# Edits to a minibinder against a DUF357 domain-containing protein

The target was a DUF357 domain-containing protein.

Target sequence: MNETDRIKKDVALFEDSIAELETLSLDGNEEKVVDNAKRYYEDTKYYLKKGDFFTAFGCINYAHGLVDGLKSTSNIIQTIKMDKR

Starting binder sequence: SEALEELAKSVLEAIEEMEEQPTRFAPIRVGGGSVASAEYREDSDDETRKEAKKALKFQIKVFKLLLKIAPSDNLKKNLANAQELLKAV

All structures and effects on binding were computed, so they are plausible estimates rather than measurements.

## 1. L66F

L66F was predicted to bind better than the starting design. In binder helix 2, leucine had only grazed target G65, G69 and T73, whereas phenylalanine rested against G69 and T73. The larger ring probably filled space left open by the glycine. This mutant became the incumbent.

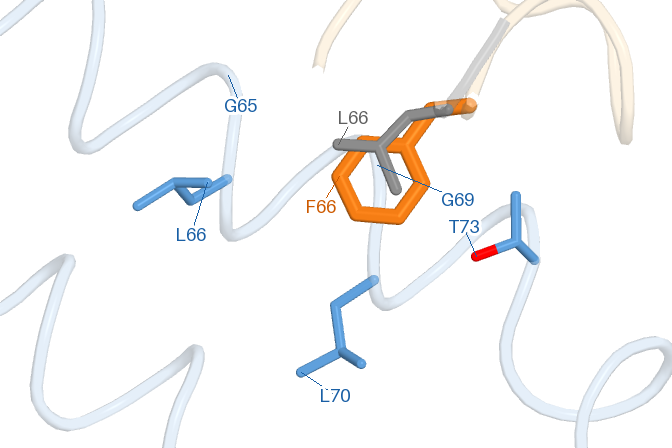
L66F, with the old side chain in gray, the new one in orange, and target G65, L66, G69, L70 and T73 in blue. Only one of the repeated predictions is pictured each time, with dashes for its possible hydrogen bonds; a bond that most other predictions lack is treated as absent in the text.

## 2. I69L

I69L came out about level with the incumbent in the prediction and was not kept. At this helix 2 position, both isomers lay against target T73, I76 and I77, suggesting that branching mattered little.

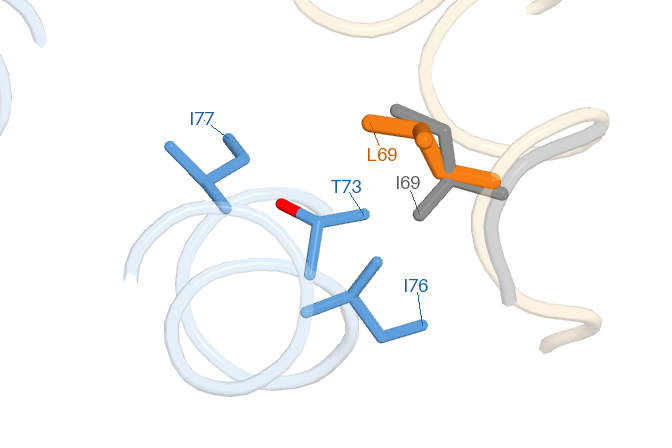
I69L beside target T73, I76 and I77.

## 3. I15E

I15E underperformed in silico. The helix 1 isoleucine had packed against target K32 and V33; glutamate instead hydrogen-bonded to target N36 and Y62. The binder shifted, and its E19 lost a salt bridge to target K32. The new polar bonds apparently did not make up for these losses.

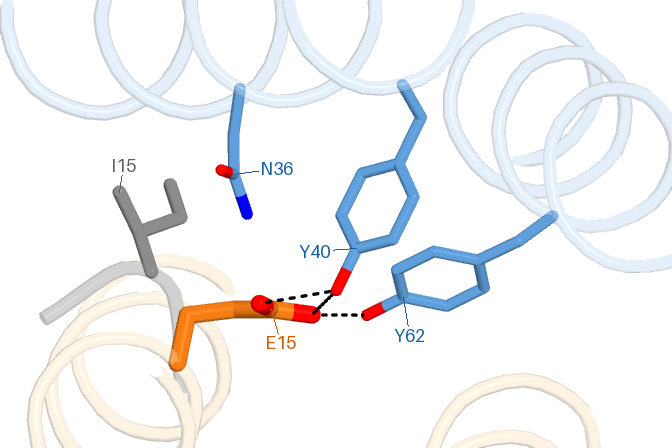
I15E with target N36, Y40 and Y62, the old binder superimposed on the new pose.

## 4. L12Y+I15Q+T23E

L12Y+I15Q+T23E was predicted to impair binding. In helix 1, Y12 only brushed target N29, where leucine had packed, and Q15 traded target K32 for N29 while retaining V33. Loop residue E23 found no lasting partner. The binder moved and its R24 lost a salt bridge to target D43, but no single edit could be blamed.

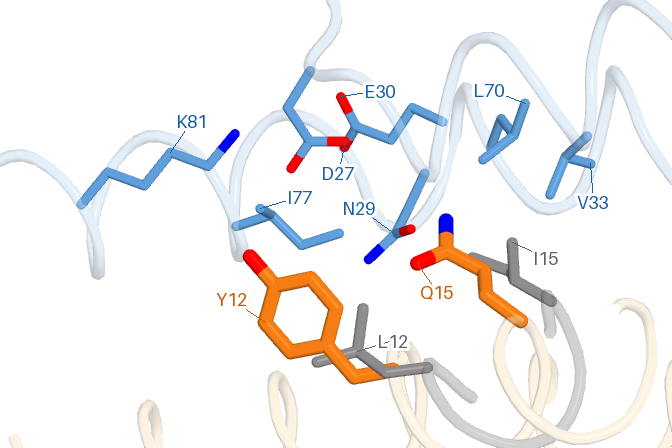
L12Y+I15Q among target D27, N29, E30, V33, L70, I77 and K81.

## 5. I69M

I69M left predicted binding essentially unchanged and was set aside. Methionine covered the same target residues, T73, I76 and I77, again suggesting that several aliphatic shapes suited this spot.

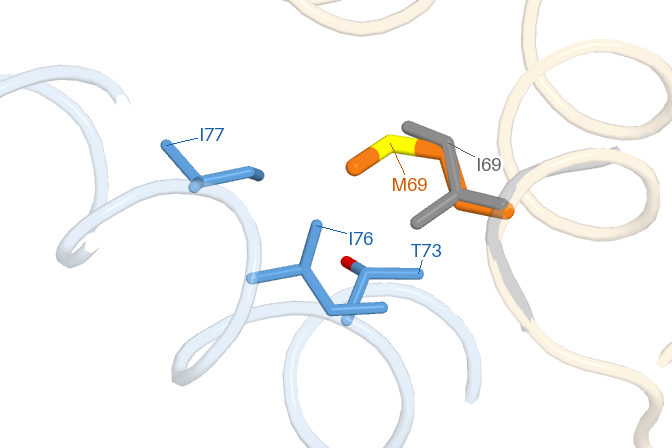
I69M with target T73, I76 and I77.

## 6. L75R

L75R came out far behind in the prediction. The helix 3 leucine had sat against target G65, and the mutant could not be placed reliably. Packing over glycine brings a side chain close to the backbone, probably leaving little room or solvent for a long, charged arginine.

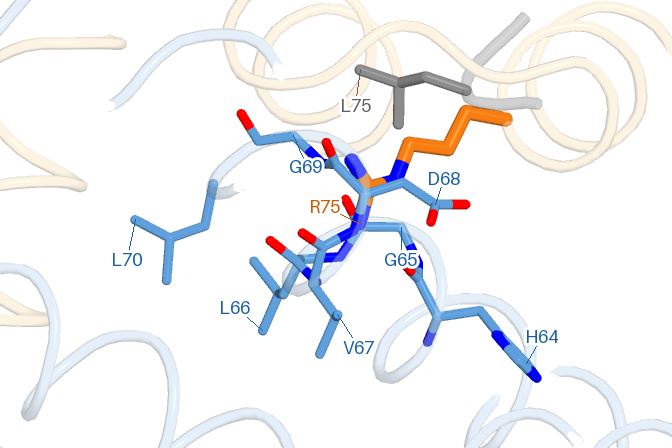
L75R overlaid on the earlier design's pose, with target residues H64 through L70.

## 7. V35A+A52K+N78Y

V35A+A52K+N78Y roughly matched the incumbent in silico and was not adopted. Loop position 35 had no stable target contact before or after, while K52 in helix 2 gained a hydrogen bond to target T55. In helix 3, Y78 preserved asparagine's contacts with target N61, G65 and D68 and added packing against H64 and D68. Losses elsewhere, including binder R24 parting from target Y46 and Y47, may have offset these gains.

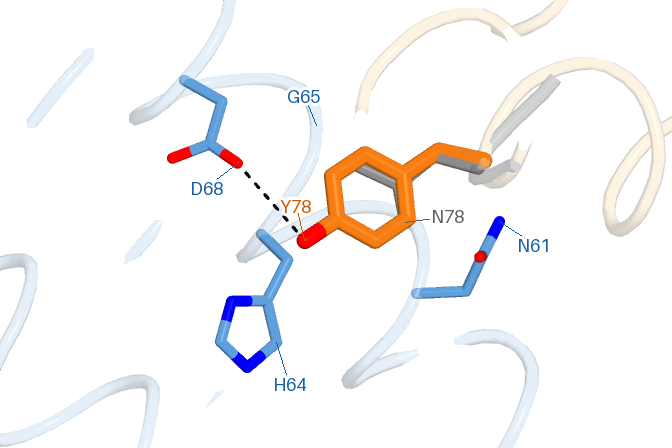
N78Y with target N61, H64, G65 and D68.

## 8. N74Y

N74Y was predicted to bind far worse. The helix 3 asparagine had skimmed target D68, and tyrosine made only glancing contact with target L13, H64 and D68. The binder shifted, separating its L12 and I15 from target N29 and K32, respectively. The ring may have been too bulky for the original arrangement.

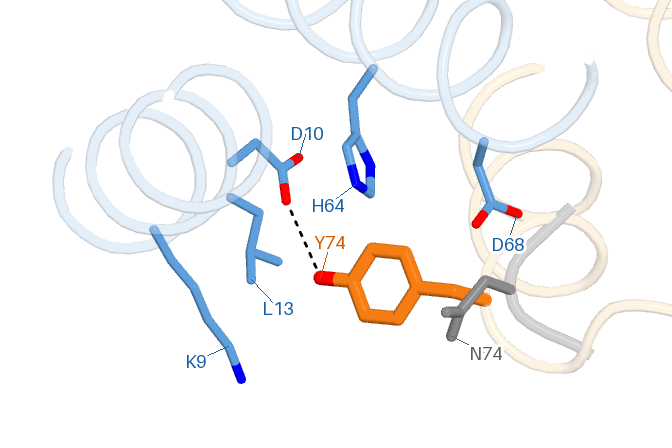
N74Y near target K9, D10, L13, H64 and D68.

## 9. P27I

P27I underperformed severely in silico. The loop proline had leaned on target Y47, and the mutant yielded no dependable complex. Since isoleucine is also nonpolar, proline's ring shape or backbone rigidity was probably what mattered.

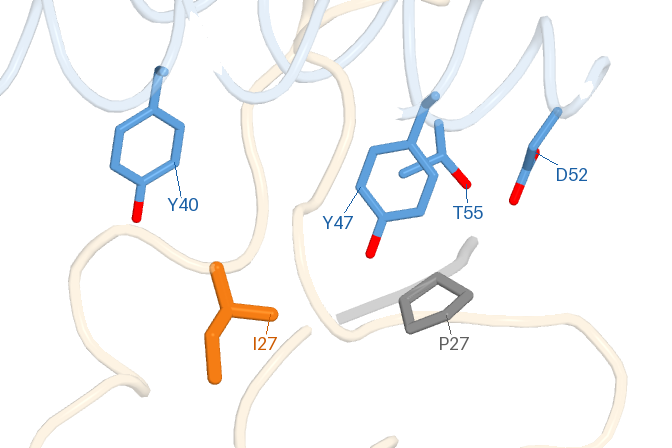
P27I overlaid on the earlier design's pose, with target Y40, Y47, D52 and T55.

## 10. A82H

A82H made little difference to predicted binding and was dropped. Alanine in helix 3 had scarcely reached target N61; histidine hydrogen-bonded to it and also met target G58 and Y62. However, binder E19 lost its salt bridge and R24 lost packing, possibly cancelling the benefit.

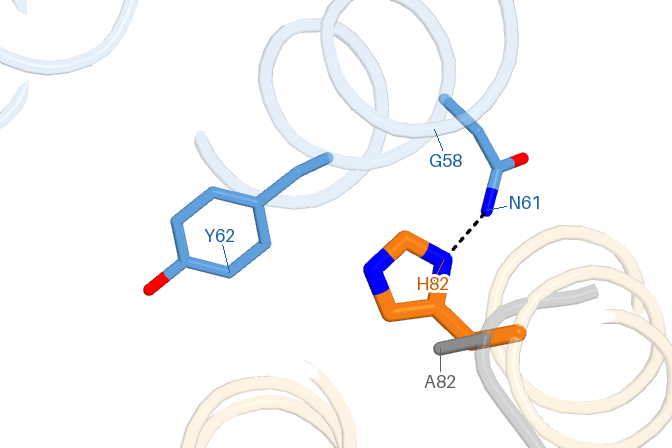
A82H beside target G58, N61 and Y62.

## 11. A26K+Q59Y+A82M

A26K+Q59Y+A82M fell far behind in the prediction. Loop position 26 still only grazed target Y47 and T55, position 59 in helix 2 stayed against target Y62, and M82 gained packing with target G58, N61 and Y62. Binder N78 lost its backbone hydrogen bond with target N61, but the contacts did not readily explain so large a decline.

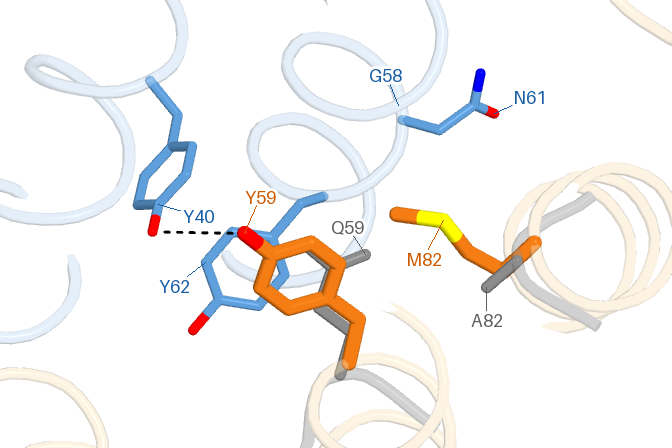
Q59Y+A82M with target Y40, G58, N61 and Y62.

## 12. N78F

N78F was predicted to bind about as well as the incumbent, which stayed. The ring added packing against target H64 and D68 but gave up the hydrogen bond to D68, and binder R24 lost its salt bridge. The exchange appeared roughly even.

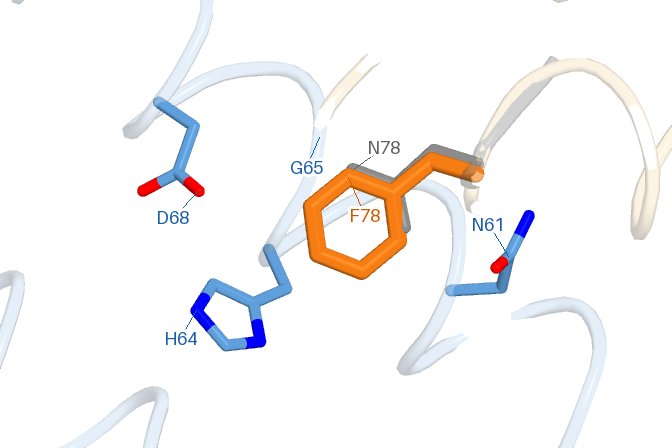
N78F with target N61, H64, G65 and D68.

## 13. I15L+I28V+A70L

I15L+I28V+A70L underperformed in silico. L15 retained target V33 but lost K32. In the binder's loops, V28 lost isoleucine's packing against target F54 and T55 and its backbone hydrogen bond with T55, while L70 kept target S72 but lost T73. Every edit shed contacts, so any could have contributed.

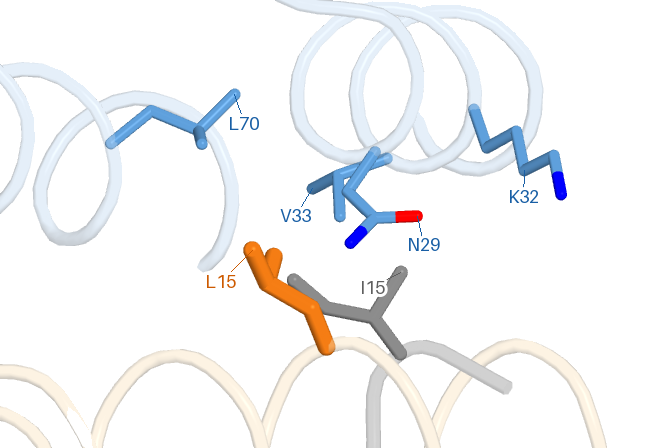
I15L among target N29, K32, V33 and L70.

## 14. R24L+Q59S+F63M

R24L+Q59S+F63M was predicted to impair binding greatly. Loop residue R24 had paired with target D43 and lain against Y46 and Y47. In helix 2, Q59 and F63 had both met target Y62, with F63 also covering target G65. No reliable placement emerged, and the effects of losing the charge, the reach and the ring could not be separated.

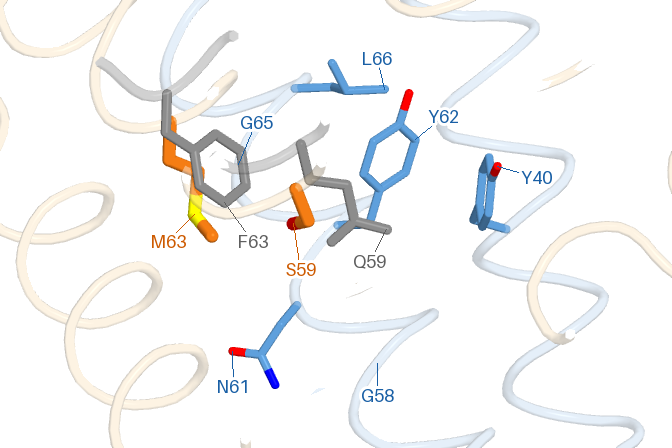
Q59S+F63M with target Y40, G58, N61, Y62, G65 and L66.

## 15. A8V+A52K+N78Y

A8V+A52K+N78Y outperformed the incumbent in silico and replaced it. In helix 1, alanine had touched target I80, whereas valine reached both I77 and I80. K52 came into light contact with target T55, and Y78 again added packing against target H64 and D68. Mutant 7 had shared A52K+N78Y without benefit, which pointed to the added hydrophobic contact of V8, although V35A might have masked a gain there.

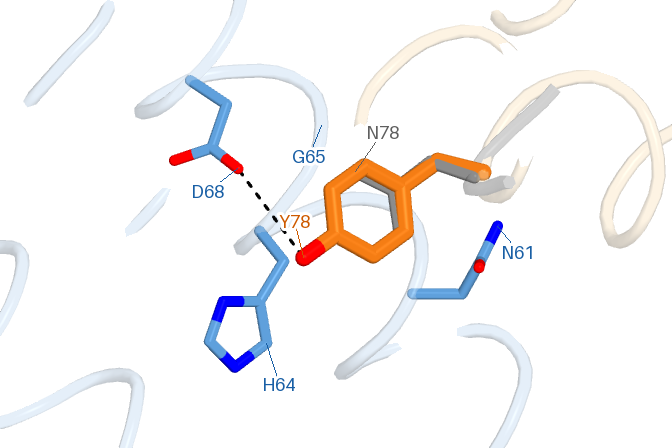
N78Y alongside target N61, H64, G65 and D68.

## 16. M18Q

M18Q was predicted to bind far worse than the new incumbent. The helix 1 methionine had nestled against target V33, N36 and L66, while glutamine held no persistent contact. Despite its similar length, the amide probably suited this largely nonpolar patch poorly.

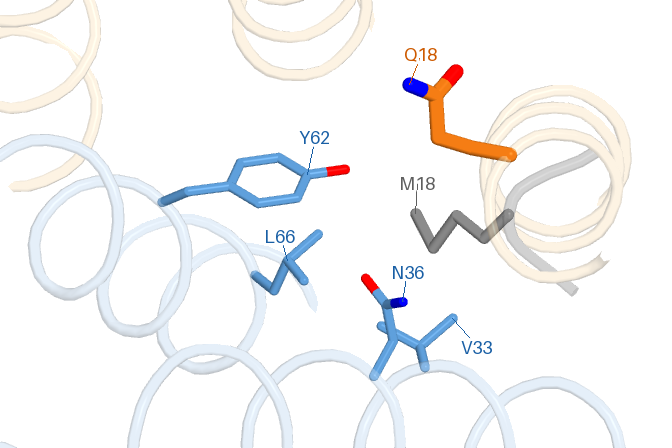
M18Q with target V33, N36, Y62 and L66.

## 17. R24P+F63Y+F66Y

R24P+F63Y+F66Y came out behind in the prediction. Proline lost arginine's salt bridge to target D43 and its contact with target Y40. Both tyrosines preserved the phenylalanines' packing, and binder Y63 added a hydrogen bond to the backbone of target N61. Losing R24 was a plausible cause, though burying hydroxyl groups may also have carried a cost.

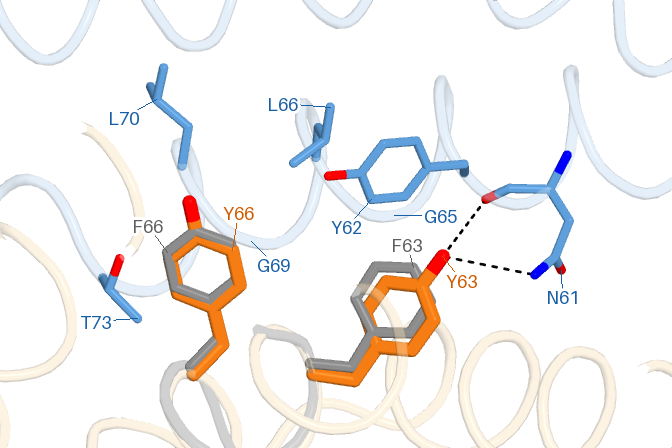
F63Y+F66Y with target N61, Y62, G65, L66, G69, L70 and T73.

## 18. E19M

E19M was predicted to impair binding. The helix 1 glutamate had formed a salt bridge with target K32; methionine touched target K32 and N36 but offered no charge. Binder L12 and I15 also lost contacts, suggesting that the charge pair helped position the helix.

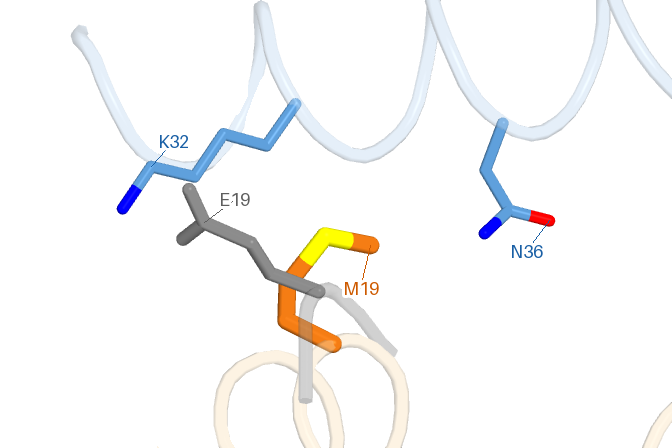
E19M beside target K32 and N36.

## The final design and what the predictions favored

The best design was mutant 15, which carried A8V+A52K+L66F+N78Y relative to the start. It was predicted to bind far better than the starting design, with a confidently modelled interface.

Final binder sequence: SEALEELVKSVLEAIEEMEEQPTRFAPIRVGGGSVASAEYREDSDDETRKEKKKALKFQIKVFKLFLKIAPSDNLKKYLANAQELLKAV

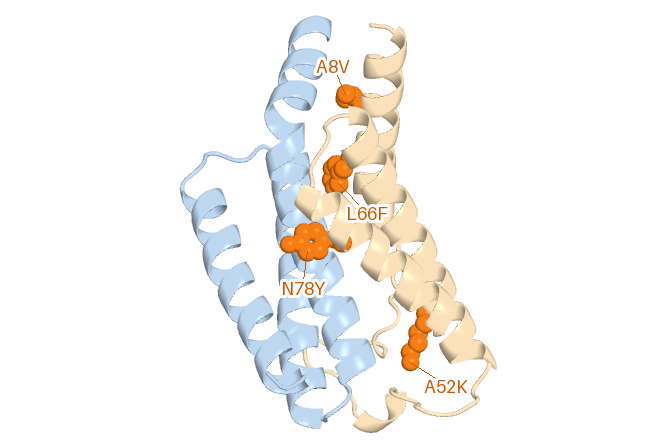
The final complex, with the target in pale blue, the binder in pale orange and side chains that differ from the start as orange spheres.

The predictions favored nonpolar coverage of the target's helical surface from Y62 to I80. Binder F63 and L75 covered target G65, and F66, the only edit that helped when made alone, covered target G69 and T73. Binder V8 extended this coverage to target I77 and I80 as part of a favorable combination. Elsewhere, the preferred design kept hydrophobic I15 and M18 against target V33, proline at binder position 27, and complementary charges, with E19 facing target K32 and R24 facing target D43.

Binder position 69 accepted isoleucine, leucine or methionine, and position 78 accepted asparagine or an aromatic ring. The predictions disfavored polar replacements at binder positions 15 and 18, arginine at 75, tyrosine at 74, isoleucine at 27 and loss of the charge at 19. Extra contacts, as at positions 78 and 82, brought no predicted gain by themselves when existing ones were lost elsewhere.